# A minibinder against shikimate kinase

The target, a shikimate kinase from Paenibacillaceae: MEICKKLILIGFMGTGKSSVAAGLSEALGIPHLDMDAEIVSSAGLSIPEIFAQQGEQAFRTIETKVLEKLLLAPDQAIIATGGGAVLKPYNCELMLQHGFVVALQASEQVIISRVQQDTGRPLLQGDVAERVRTLMQTRAKAYDFAHMSLDTSALSIPQVVSEIVEAWHIEAARKTSP

The starting binder, 73 residues long: SNYVSLSEYKEIAEESFKYIKKLIKKGTKKSVKKAKASFEDLEALMKLTGFTLPGIDELRKWLEKVYKEVVLN

Structure prediction before any mutation:
């Protein structure tokens, strides 16, 4: 595809993919889509139910089918992906074919803080933090295929949105140049 | 604000499961006590998210057996 209709956010958990997608949607007037929500809608089951009834392989198959559907749709959209979507090379190829891929990054400290904030439970702080560190290390290079990456640790959501909008306009202009 | 997806919470839970297995295999009093505390955190995470990991009941049984043998004895 020569025309970039999709803006795709990838990145590890806690990097702000959903919040940034919402901010981009407001700034650009383009709808934003969350892949977990689209998986639930497509499957007619909650994420835990998909795993319990059909297993992880089925979840990953549904994830790829949903991603493909969203990317092939004709309208512009901002797509926030789950952190594990990039583990299938086919998904990465689809994203590069159909959109502008932005990897959100954040420091370990920021990610752990945000994960702890989401849980709201102090008893999860020690073990969850260490498990997150292990996953971050395993995923250290998984997002490197993106067209751009942006460390969000010290940036506000409006600042992150501004950087991405500028980069996307530049990419769109580059692709439409004779 | 929701910074972590349900599918991402499952990944954390799976990593915790692997860690608990390693601690039980190590089999020292210290490591088995840590395994028990870690298992309680894993249970809390599963309740929070609604996930149930394959093999969790077997892991619980194994931990309880080893805890009795190594910590309580």

The binder's N-terminal segment lay beside the target's glycine-rich loop, near M13 and G14. Its first helix ran past the target's K17, R60 and R139 toward R131, while its second helix met the target between T119 and D127. All structures and binding effects described here were computed, and none was measured. Each candidate carried one mutation in the running best, initially the starting binder, and was compared with it.

## The N-terminal end of the binder

Y3F left predicted affinity essentially unchanged. Binder Y3 rested against target G16, R114 and D118, and its backbone formed hydrogen bonds to G14 and D118. Phenylalanine gave up only the G16 contact, suggesting that the hydroxyl contributed little.

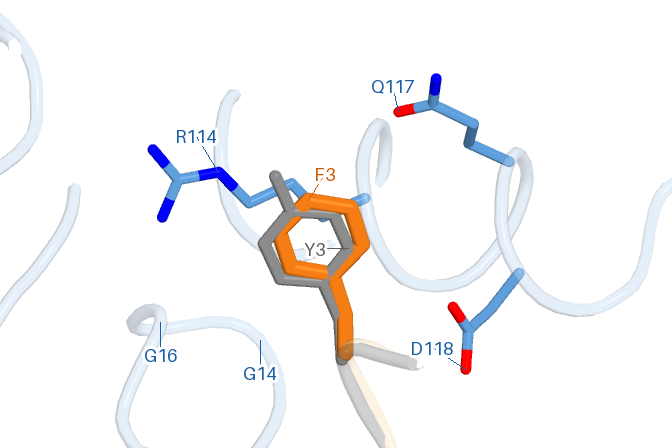
Y3F near target G14, R114 and D118, with the old side chain in gray, the new one in orange and target residues in blue. These views use one predicted model apiece and draw its polar contacts as dashes; some don't hold up in repeat predictions, and the text doesn't count them.

E8R made a far poorer predicted binder. E8, in the first helix, formed a salt bridge with target K17, accepted a hydrogen bond from the G83 backbone and touched M13. The arginine variant could not be placed reliably on the target. A longer, positive side chain probably suited neither the tight space nor the neighboring lysine.

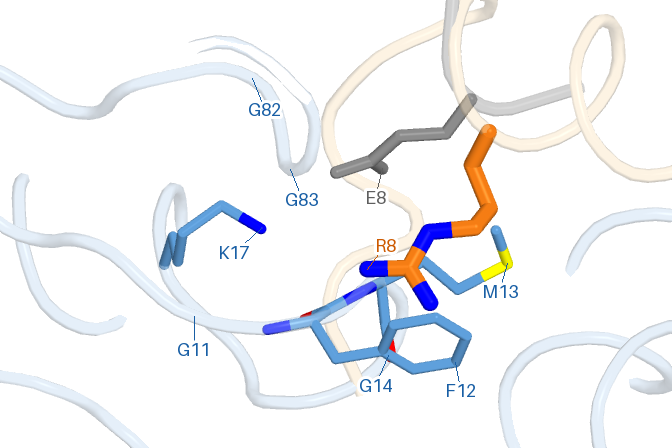
E8R, laid onto the earlier design's pose, near target M13, K17 and G83.

With Y9R, the modelled interface held steady. The binder's tyrosine had leaned on target T119, whereas arginine donated a hydrogen bond to the D118 backbone. One modest contact apparently replaced another.

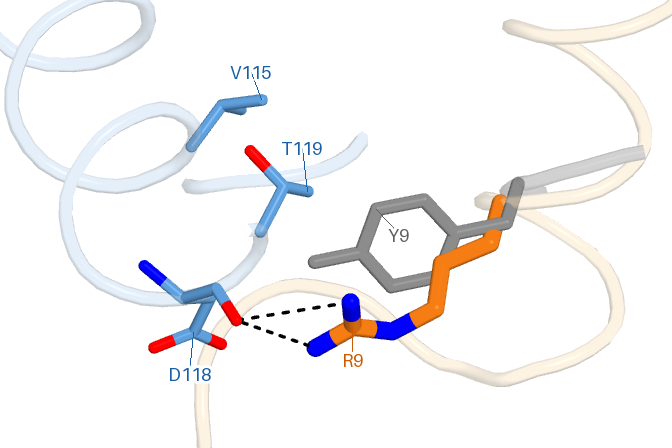
Y9R beside target V115, D118 and T119.

S5Y sharply diminished predicted binding. Binder S5, just before the first helix, only grazed target D36, and the tyrosine variant had no dependable bound position. A residue with few contacts may still have little room, and the ring was probably too bulky here.

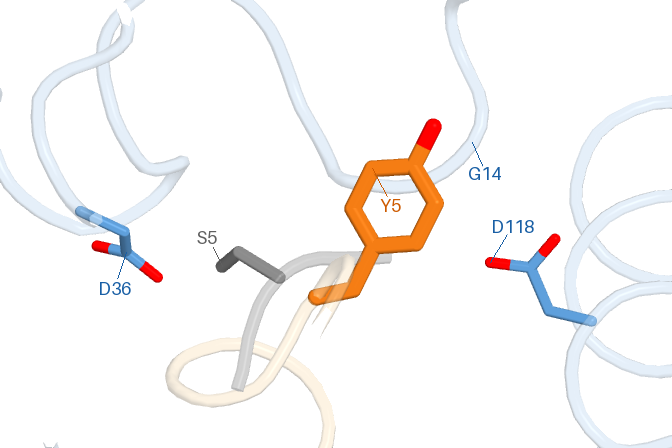
S5Y, laid onto the earlier design's pose, near target G14, D36 and D118.

## The surface from target T119 to R131

Y19F made no appreciable difference to predicted affinity. Either ring at this first-helix position lay against target R131, although binder E15 lost its contact with target T134. Again the hydroxyl seemed dispensable.

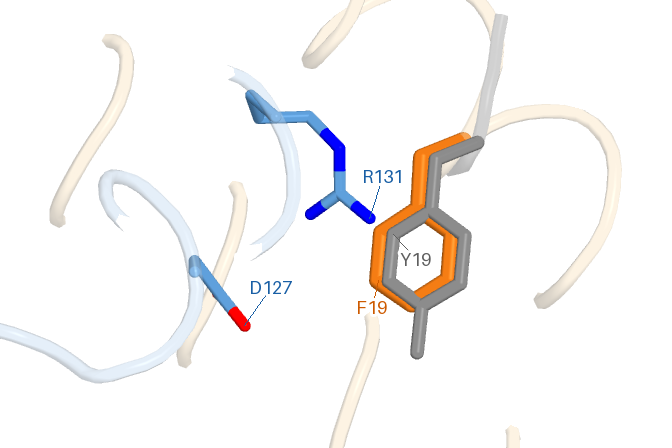
Y19F beside target D127 and R131.

The L48F candidate was about as likely to bind, by the model, as the running best. In the binder's second helix, leucine touched target T119, and phenylalanine reached D118 as well. The extra contact brought no evident benefit.

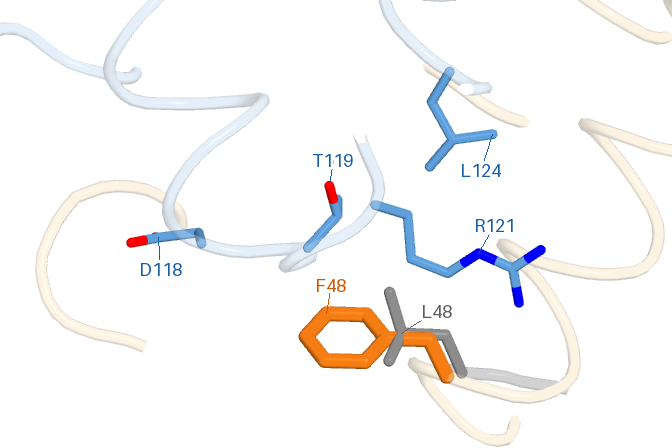
L48F near target D118, T119, R121 and L124.

The modelled interface deteriorated with E15I. Binder E15 lay against target R131 and T134, and isoleucine kept both contacts while adding L135, so the contacts did not explain the decline. Glutamate's charge may have suited the nearby arginine, or the β-branched isoleucine may have fitted the helix less well.

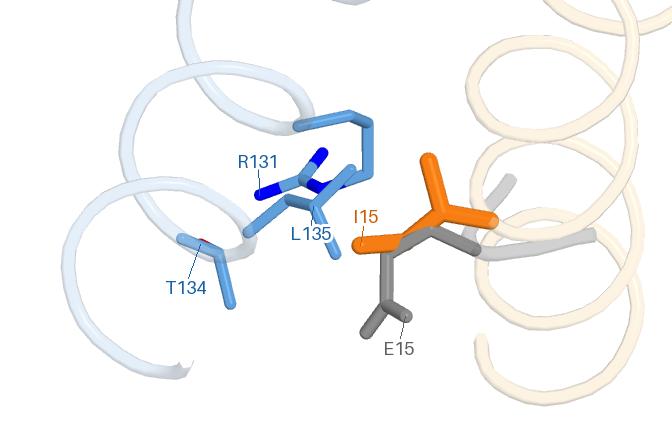
E15I beside target R131, T134 and L135.

## The first helix among the target's charges

Predicted affinity decreased with E11V. Binder E11 formed salt bridges with target R60 and R139. Valine had only a nonpolar contact with target L135, and binder E15 no longer touched T134. This short, branched side chain apparently offered too little to compensate for the lost pairings.

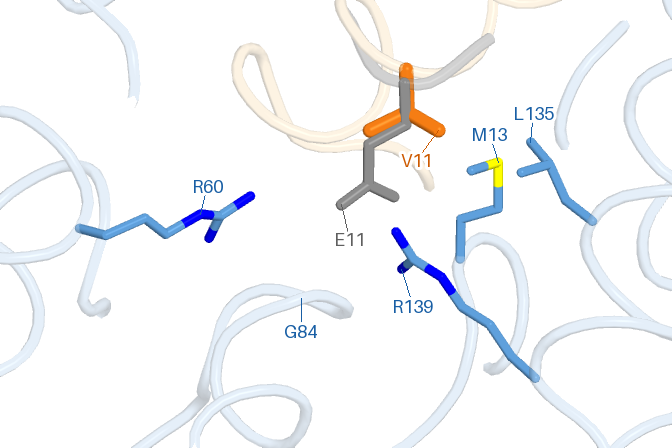
E11V near target R60, L135 and R139.

K10W gave a better predicted binder and became the running best. The binder's lysine had touched target F51 and formed a salt bridge with E56. Tryptophan gave up that bridge but stayed against F51. Its broad indole ring plausibly covered the aromatic surface well enough to outweigh the loss.

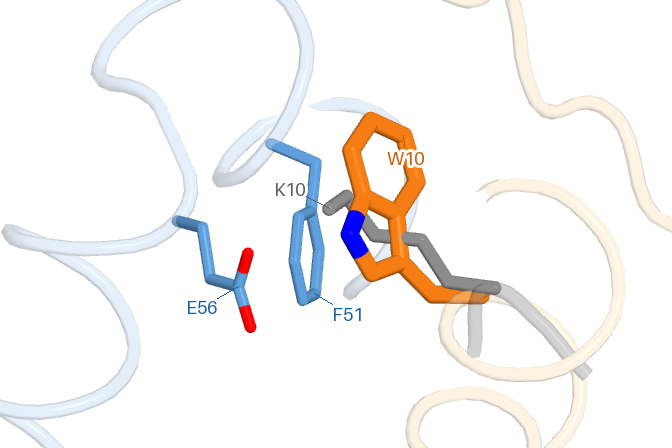
K10W beside target F51 and E56.

E8R, now made alongside K10W, again greatly decreased predicted affinity. The binder's glutamate had fitted against target M13, G82 and G83 while pairing with K17, and arginine once more left the binding arrangement unresolved. The repeat strengthened the inference that this pocket could not accommodate a large cation.

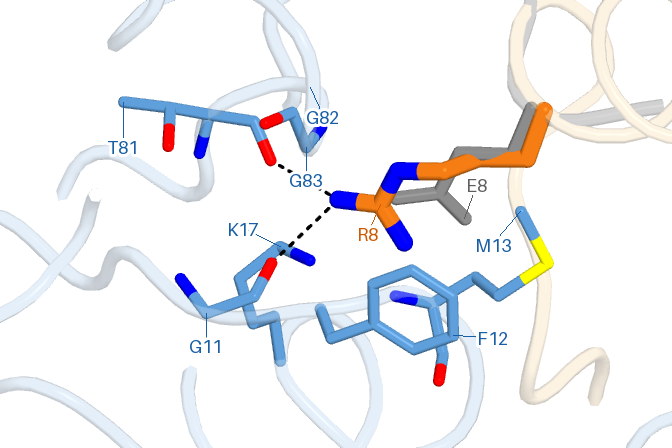
E8R near target M13, K17, G82 and G83.

E11M neither boosted nor diminished predicted binding appreciably. Methionine lost the salt bridges to target R60 and R139 and instead touched G83, so the bridges were not indispensable. A flexible, helix-friendly side chain may have compensated where valine could not, although the two were tested in different backgrounds.

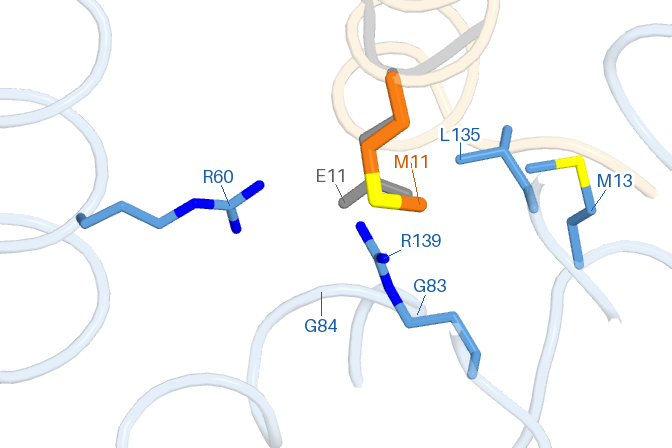
E11M near target R60, G83 and R139.

## The second helix and its surroundings

G55D left the modelled interface about as good as before. Neither residue at this binder loop position made a persistent target contact. A salt bridge appeared elsewhere, between binder K34 and target E130, without a net gain.

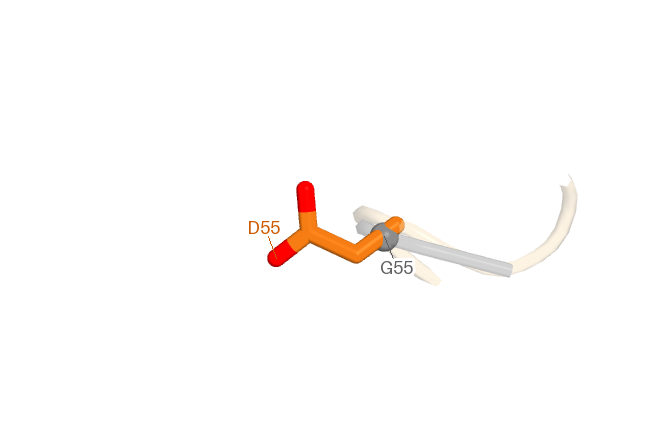
G55D, with no target residue close enough to be drawn.

Predicted affinity increased with S38Y, which joined K10W in the running best. In the second helix, serine had formed a hydrogen bond with target D127, whereas tyrosine lay against both Q125 and D127. Binder A37 also gained contact with target Q125, binder I12 with V128, and binder S16 formed a hydrogen bond to D127. An unfavorable approach between binder D41 and target D127, both acidic, disappeared. The larger side chain seemed to seat this target loop better against both helices.

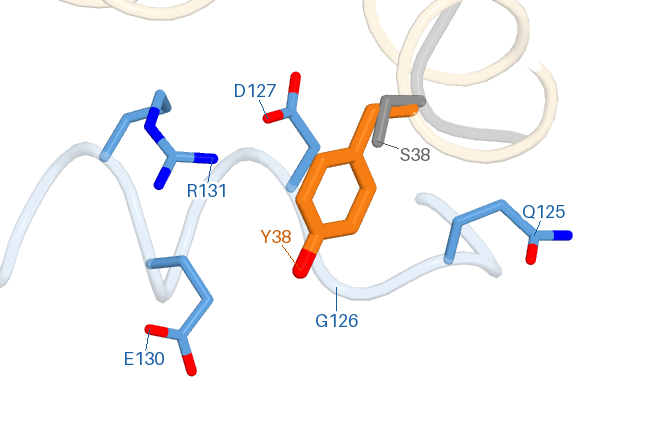
S38Y beside target Q125, G126 and D127.

Y19D made the design much less likely to bind, by the model. Aspartate kept contact with target R131 and even added a salt bridge. However, binder I12 shifted from target V128 and V132 to R131, and binder A37 lost Q125. Since phenylalanine had been tolerated, an aromatic ring at position 19 probably supported the surrounding packing in a way that a charge pair could not.

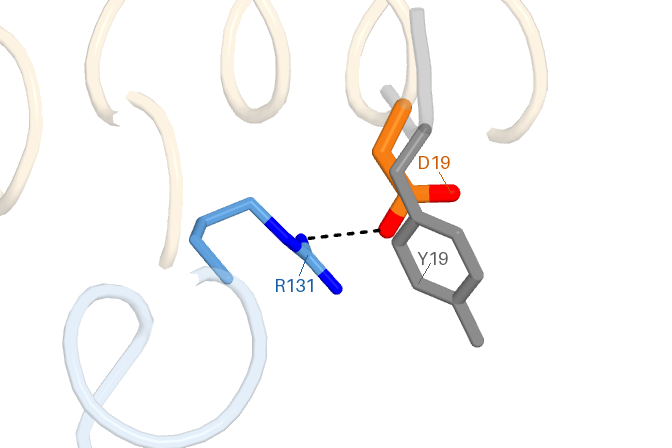
Y19D beside target R131.

With L48V, the modelled interface deteriorated severely. In the running best, binder L48 had no lasting target contact, while valine touched R121. Binder D41 gained target L124, but V4 lost its backbone hydrogen bond to target D118, I12 lost V128 and A37 lost Q125. Leucine, or the tolerated phenylalanine, may have supplied bulk that held the binder in shape.

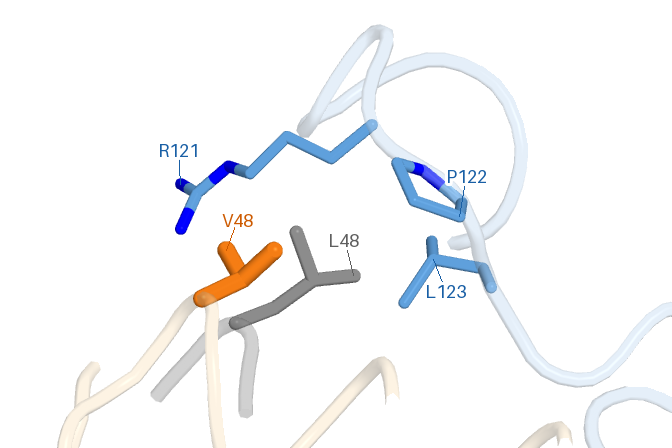
L48V near target R121, P122 and L123.

## The first helix between target M13 and R139

E11D was a comparable predicted binder to the running best. The shorter acid retained both salt bridges, to target R60 and R139, while coming close to the like-charged E56. Keeping the bridges may have been enough to accommodate the shortening.

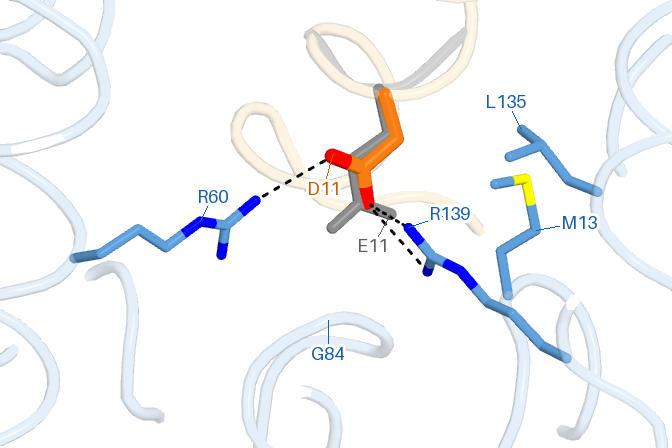
E11D near target R60, L135 and R139.

I12L caused a large decrease in predicted affinity. Binder I12 nestled among target M13, V128 and V132, whereas leucine touched only R131. In the second helix, D41 gained target L124 but lost a hydrogen bond to the Q125 backbone, and A37 and Y38 also lost Q125. The two isomers differ only in branching, so this hydrophobic pocket appeared to select for shape.

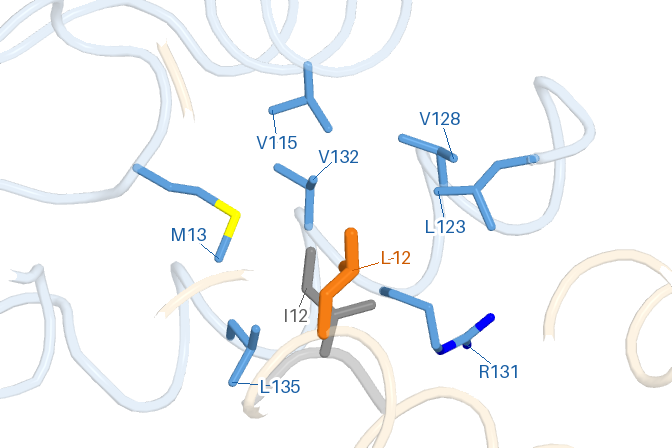
I12L among target M13, V128, R131 and V132.

## What the target wants from a binder

The best design overall was K10W/S38Y: SNYVSLSEYWEIAEESFKYIKKLIKKGTKKSVKKAKAYFEDLEALMKLTGFTLPGIDELRKWLEKVYKEVVLN

It was a far better predicted binder than the start, with a confidently modelled interface. In this complex, binder W10 also formed a hydrogen bond with target E56, and binder D41 formed hydrogen bonds to the target backbone from L124 to D127.

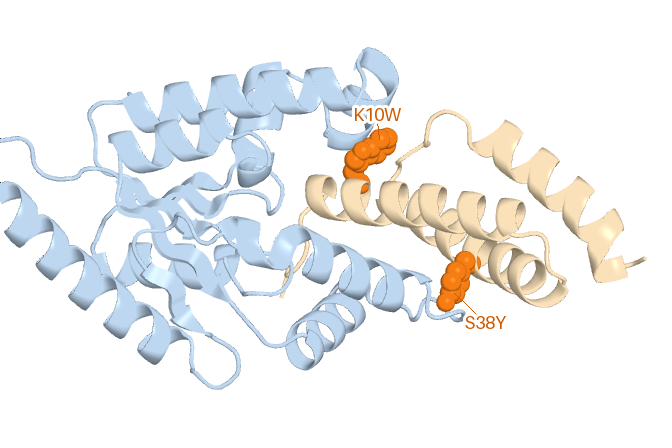
The whole final complex, with the target in pale blue, the binder in pale orange and the side chains that differ from the start as orange spheres.

The predictions favored a binder with glutamate at position 8, paired with target K17, and isoleucine at 12, fitted among target M13, V128 and V132. They also favored aromatic side chains around this center: tryptophan at 10 against target F51, tyrosine or phenylalanine at 19 against R131, and tyrosine at 38 against Q125 and D127. Binder position 5 did better with the small serine, 15 with glutamate, and 48 with a large hydrophobic residue. Position 11 accepted either acid or methionine, and positions 3, 9 and 55 tolerated the substitutions tried.

The changes to avoid in the binder, by the model, were arginine at 8, tyrosine at 5, leucine at 12, aspartate at 19, and the β-branched replacements at 11, 15 and 48. A new contact, even a salt bridge, did not raise predicted affinity when it came at the expense of the surrounding packing.